Minibinder variants against a bacterial DUF5615 domain-containing protein

Target sequence: MSFLRRSWKKLRIVVDENVDYRIMKYLRNEGFNIISVLEDYRSISDQAVLSLAKEKGALILTEDKDFGGWVFSYKEKNIGIIFLRYKPNEIKEISHTLLRLLQKYGSALTKKFTVIRANKIRIRELL

Starting binder: NLKEETKERMKKELRKAMEEDAEQYNATPEMKAEMKKFLKEAQKKADKLEITEVMTNPTSVSYLFAADNLESDLMDKIDDYIAKVQ

Co-folded model of the target and the binder:
């Protein structure tokens, strides 16, 4: 029995609709509990995505360019936001970096503002 | 004034990010000189930002988003440069 497998199996991740589906599928194939905005909720606002993540106790996975709506009503103590910054030819690399981050930190990413690039990670306290 | 302090914080964070990349890439003096040019451009963008009252709190989402946008632009230029010279 792997301690790491037990640690991250409780982790829920809300994946914003603009995240490349290959990244979402990769995480799902690795066994993460993925809540896909694209698949399950269709076109919902950024505020609705935040509310969903609060309800599920989930981390939010999103691309930076669709972030703007978050700034108006943010007060959450128990969410973590992971921003992916990648080029189309970096999808394999960003997926592997993301996997390592999630396996290493898991729920410790709650209350963090984390930016992931193909080979770099920046973690900042949120609020 | 808090708004000017916020711009100075963003510029300091940009410099730190560039220095970390220079170390990570084992940058030569020539590479560092080019990275410093990209840093100056990013710092000019920080000076031009309209800083809102909320942004003066460095743990606010508004600050973090604006700071990350500047840092990402800088990192893109550094990464493109490194790919070109290697």
């Amino acid at each position: 029995m792997s301690f790491l497998r037990r640690s991250w199996k409780k982790l829920r991740i809300v994946v914003d609709e603009n995240v490349d589906y290959r990244i979402m599928k990769y995480l799902r194939n690795e066994g993460f509990n993925i809540i896909s905005v694209l698949e399950d909720y269709r076109s919902i606002s950024d505020q609705a995505v935040l509310s969903l993540a609060k309800e599920k106790g989930a981390l939010i996975l999103t691309e930076d360019k669709d972030f703007g709506g978050w700034v108006f009503s943010y007060k959450e103590k128990n969410i973590g936001i992971i921003f992916l910054r990648y080029k189309p030819n970096e999808i394999k690399e960003i997926s592997h970096t993301l996997l390592r981050l999630l396996q290493k930190y898991g729920s410790a990413l709650t209350k963090k503002f984390t930016v992931i690039r193909a080979n770099k990670i920046r973690i900042r306290e949120l609020l | 004034n808090l708004k000017e302090e916020t711009k100075e914080r963003m510029k300091k964070e940009l410099r730190k990010a560039m220095e970390e990349d220079a170390e990570q890439y084992n940058a030569t003096p020539e590479m560092k000189a080019e990275m410093k040019k990209f840093l100056k451009e990013a710092q000019k963008k920080a000076d031009k930002l309209e800083i809102t009252e909320v942004m003066t709190n460095p743990t606010s989402v508004s600050y973090l988003f604006a700071a990350d946008n500047l840092e990402s632009d800088l990192m893109d230029k550094i990464d493109d440069y490194i790919a070109k010279v290697q």

All structures and effects described here are predictions from a structural model, plausible but untested by experiment.

1. The first candidate, A17D, replaces an alanine in binder helix 1 that only grazes target R122. Once it is introduced, the predicted interaction stays about the same, and the starting design remains the reference. D17 forms a salt bridge with R122 while binder D79 loses one with target K120, so gain and loss may cancel.

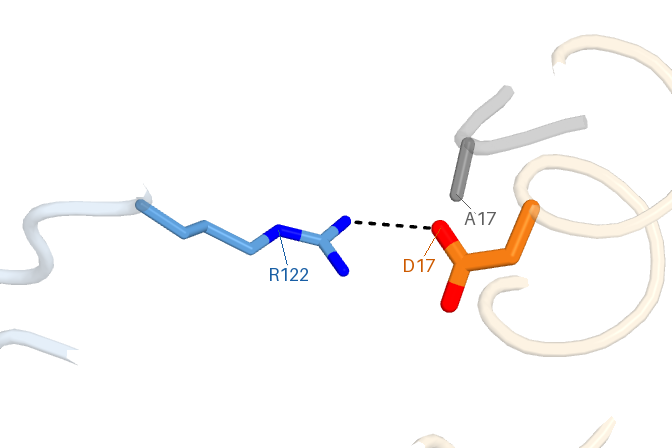
A17D beside target R122, with the old side chain in gray, the new one in orange and target residues in blue. These views use one predicted model apiece and draw its polar contacts as dashes; only those that persist from model to model count as bonds in the text.

2. V61L lengthens a side chain in binder helix 3 that rests against target L126. Once it is made, the modelled interaction is strengthened, and this candidate becomes the reference. L61 reaches target F72 and F113 as well as L126, and binder F65 gains aromatic neighbours, although binder S72 loses its hydrogen bond to target R85. Leucine probably fills this hydrophobic patch better than valine.

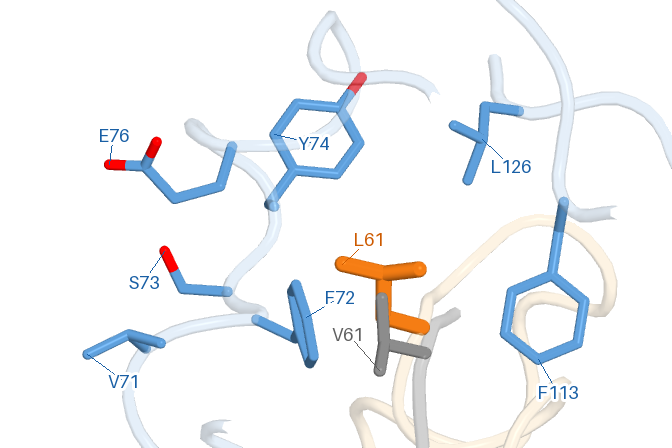
V61L with target residues including F72, Y74, F113 and L126.

3. F65M replaces a helix 3 ring lying among target F67, F72, F83 and F113. Predicted affinity is improved, and the substitution is carried forward. M65 touches target K65, F83 and F113. A flexible nonpolar chain may settle among the target's rings more easily than another rigid ring.

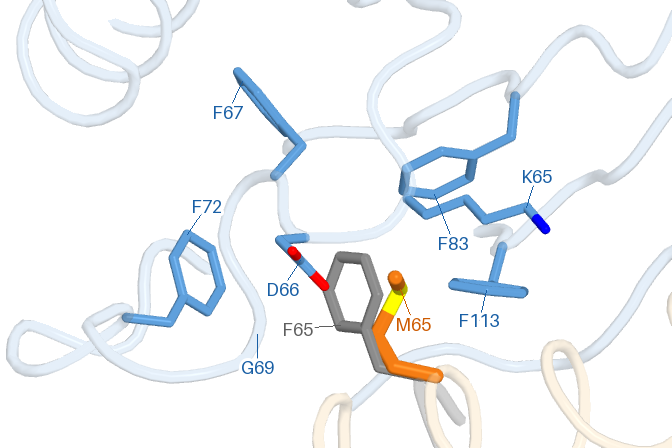
F65M with target residues including K65, F67, F83 and F113.

4. V54E/D68A/M75E alters a binder loop and helix 3. V54 has no lasting target contact, D68 pairs with target R85 and touches F113 and V115, and M75 lies against target R117 and K120. If we introduce all three, we see tighter predicted binding, giving a new reference. E54 still has no regular partner, A68 keeps only F113, and E75 forms salt bridges with target K120 and R122 while still touching R117. Adding an acid among basic residues could help, as could removing one from a hydrophobic surface, but their contributions cannot be separated.

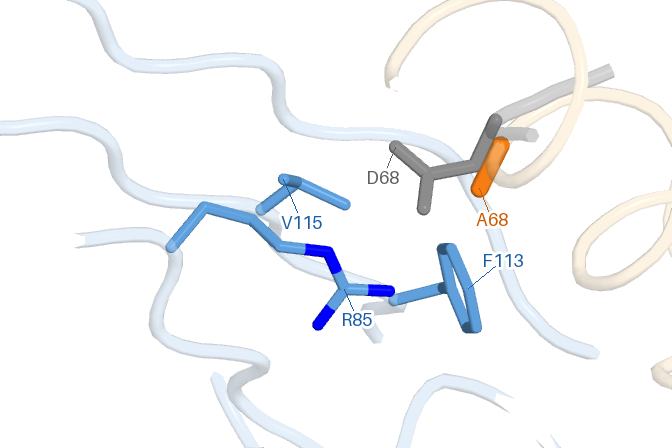
D68A with target R85, F113 and V115.

5. M65F restores the ring where methionine now contacts target F67, F83 and F113. Once it is introduced, the computed interaction weakens, so the reference keeps M65. F65 retains those neighbours and adds target I81, but binder T59 loses its backbone hydrogen bond to target L127, and binder L61 loses target Y74. The ring seems to fit at the expense of nearby contacts, consistent with candidate 3.

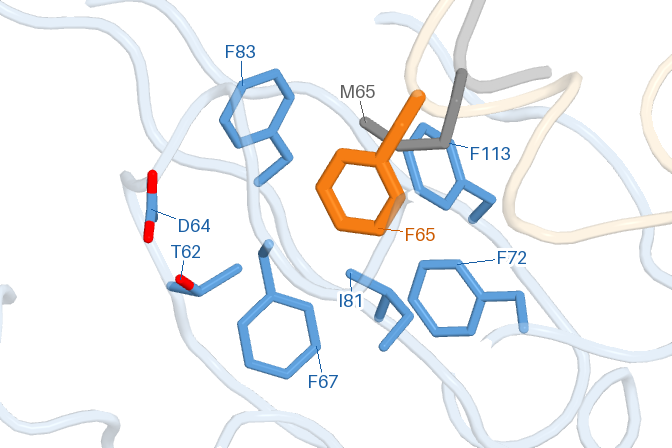
M65F with target residues including F67, I81, F83 and F113.

6. E75Y replaces the glutamate that lies along target R117 and pairs with K120 and R122. Once it is made, the predicted interaction is roughly preserved, and the reference is unchanged. Y75 leans on R117 and K120 and hydrogen-bonds to R122, which may compensate for the lost salt bridges.

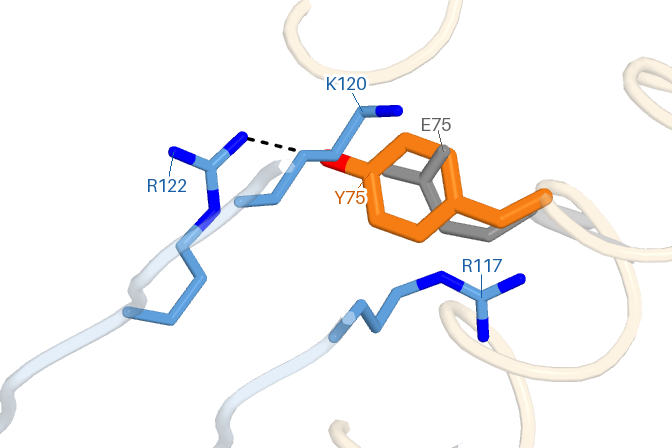
E75Y with target R117, K120 and R122.

7. E71L removes a helix 3 acid that forms salt bridges with target R122 and R124. Predicted affinity is severely compromised, and E71 stays. L71 makes only glancing contact with R124. The likely cost is that both arginines lose a charged partner for which leucine cannot stand in.

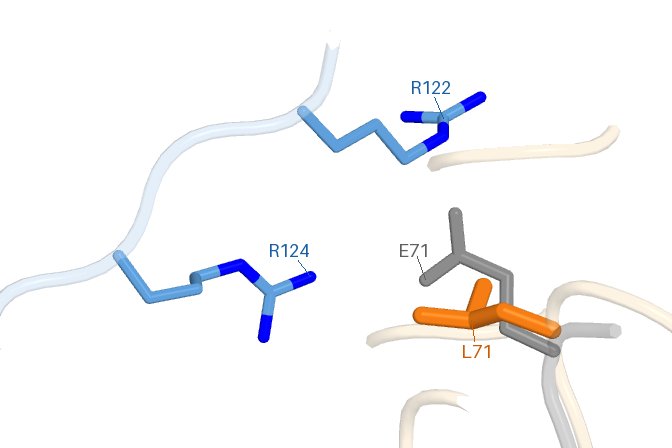
E71L with target R122 and R124.

8. L64N changes a helix 3 leucine nestled against target F113, R124 and L126. If we introduce it, the model shows looser binding, so the reference stands. N64 keeps the same neighbours, but the backbone hydrogen bond between binder T59 and target L127 disappears. A polar amide probably suits this largely nonpolar site less well, despite its similar size.

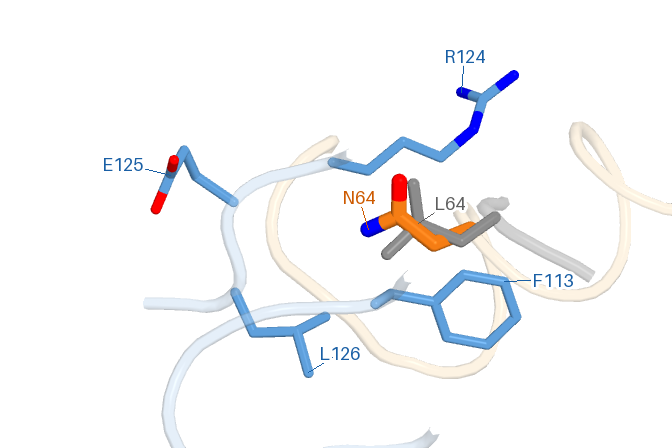
L64N with target F113, R124, E125 and L126.

9. E20Y/L64I/D76E changes that same leucine and two acids: E20 in helix 1, paired with target R122, and D76 in helix 3, paired with target R117. Once these are introduced, the predicted interaction weakens sharply, and none is kept. Y20 only brushes R122, I64 retains just target F113, and E76 switches to target R85. Binder T59 again loses its backbone bond. Poorer packing by the β-branched isoleucine and loss of the E20 salt bridge are both plausible causes, but neither is tested alone.

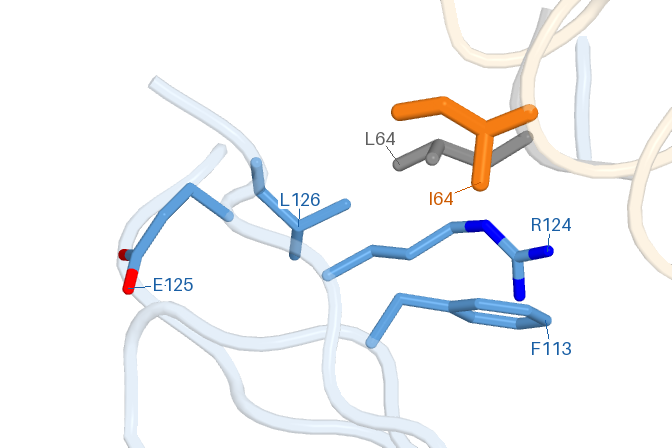
L64I with target F113, R124, E125 and L126.

10. L64K puts a positive charge where leucine meets target F113, R124 and L126. Once it is made, the modelled interaction is badly undermined, and L64 is retained. K64 trades that packing for hydrogen bonds to the backbone of target E125 and L126. Binder T59 separates from target L127, and binder L61 from target F113. New hydrogen bonds elsewhere apparently cannot make up for disturbing the hydrophobic patch.

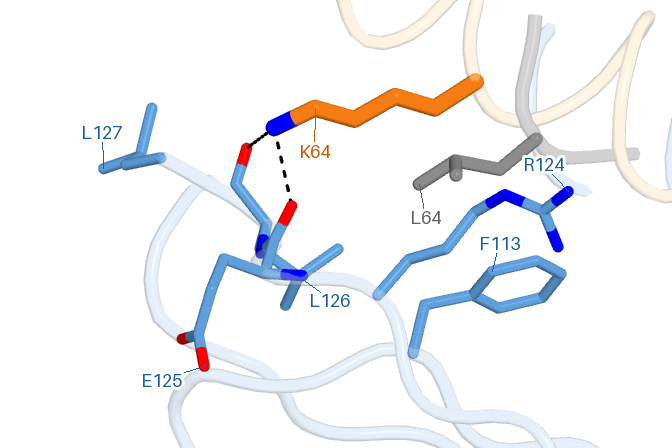
L64K with target F113, R124, E125, L126 and L127.

11. Q24H/L64E/S72K replaces the same leucine along with two lightly engaged binder residues: Q24 in helix 1, near target N119 and K120, and S72 in helix 3, near target R85 and R117. Expected affinity is greatly reduced, and the reference stands. The model cannot place this binder reliably, so no new contacts can be assigned. A charge at position 64 is a reasonable suspect given L64K, though the other substitutions may contribute.

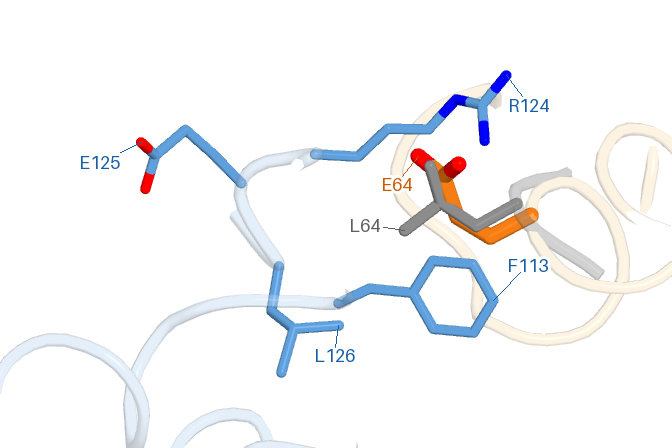
L64E with target F113, R124, E125 and L126.

12. D79L replaces a helix 3 aspartate paired with target R117 and K120. If we introduce it, we see looser predicted binding, so D79 stays. L79 rests on R117, and binder S72 gains a backbone hydrogen bond with that arginine, while binder E75 stops packing against it. Nonpolar contact seems a poor exchange for charge pairing on this basic surface.

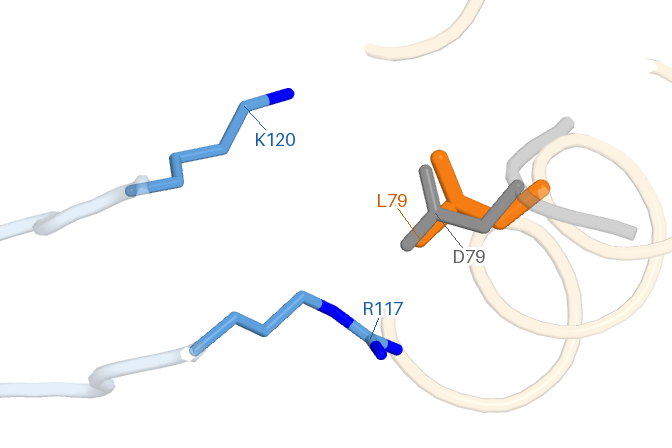
D79L with target R117 and K120.

13. A67L enlarges a helix 3 residue that has no consistent contact with the target. Once it is introduced, the computed interaction strengthens, and this candidate becomes the reference. L67 only skims target R124, while binder S62 gains contact with target V71. These small changes do not clearly explain the result.

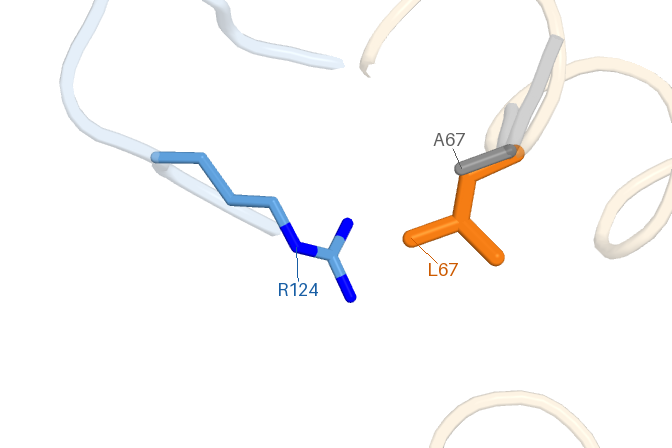
A67L with target R124.

14. E13S/N69E/E75D spans binder helices 1 and 3. E13 pairs with target R124, N69 lightly touches target K65, F67 and R85, and E75 pairs with target R117, K120 and R122. Once the substitutions are made, the predicted interaction is essentially preserved, and none is carried forward. S13 loses the salt bridge, E69 settles against F67, and D75 still touches R117 but pairs only with K120 and R122. The individual effects may be small or may offset one another.

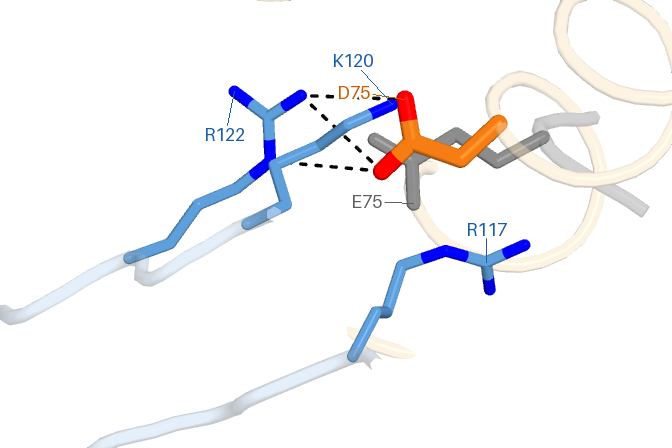
E75D with target R117, K120 and R122.

15. T59R changes a binder loop residue that touches target E125 and L127 and shares a backbone hydrogen bond with L127. Predicted affinity is about the same, and the reference keeps T59. R59 preserves all these contacts, and binder D76 gains a salt bridge with target R85. The tolerance probably reflects a bond made by main-chain atoms, which either residue can supply.

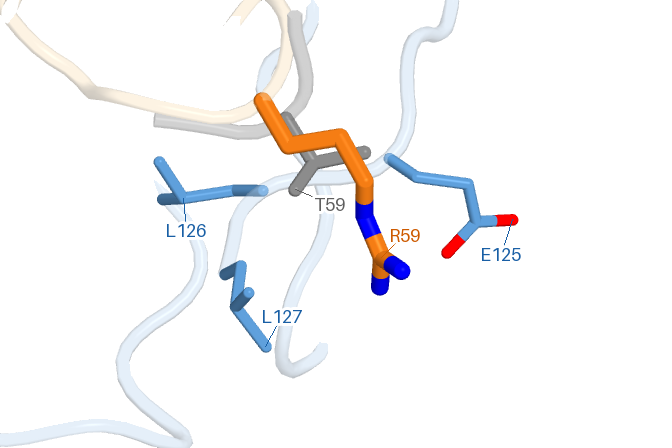
T59R with target E125, L126 and L127.

16. D76A removes a helix 3 carboxylate paired with target R117. If we introduce it, modelled binding holds roughly steady, leaving the reference unchanged. A76 scarcely reaches R117, and packing elsewhere shifts, with gains at target K65 and R85 and losses at V71 and Y74. The salt bridge may be dispensable because binder E75 and D79 also pair with R117.

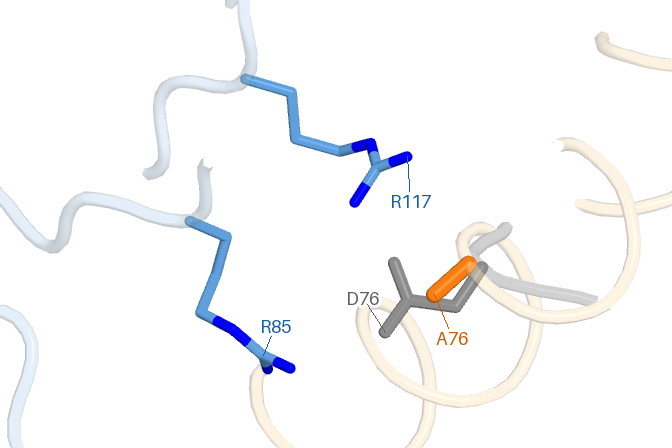
D76A with target R85 and R117.

The best design overall is candidate 13, which carries V54E/V61L/F65M/A67L/D68A/M75E and ranks far above the starting binder in the predictions, with a confidently modelled interface.

Final binder: NLKEETKERMKKELRKAMEEDAEQYNATPEMKAEMKKFLKEAQKKADKLEITEEMTNPTSLSYLMALANLESDLEDKIDDYIAKVQ

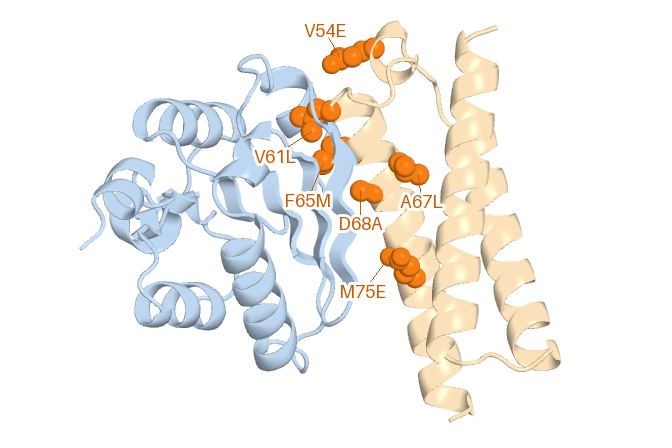
The final complex, with the target in pale blue, the binder in pale orange and side chains that differ from the start as orange spheres.

The predictions favor a binder whose helix 3 matches two different target surfaces. Against the hydrophobic patch around target F67, F83, F113 and L126, they prefer leucine over valine at binder position 61, methionine over phenylalanine at 65, and leucine at 64. Leucine is also favored over alanine at 67, for unclear reasons, while alanine at 68 is supported only as part of a combination. Several lower-ranked candidates lose the backbone bond from binder position 59 to target L127, so it appears worth preserving, with either threonine or arginine.

Against the basic surface of target R117, K120, R122 and R124, the predictions favor acids, especially binder E71 and also D79, with E13, E20 and D21 adding salt bridges from helix 1. Not every acid is needed, since position 75 accepts tyrosine and 76 accepts alanine. The changes to avoid, according to the model, are a polar or charged side chain at 64, a return to phenylalanine at 65, and leucine in place of the acid at 71 or 79.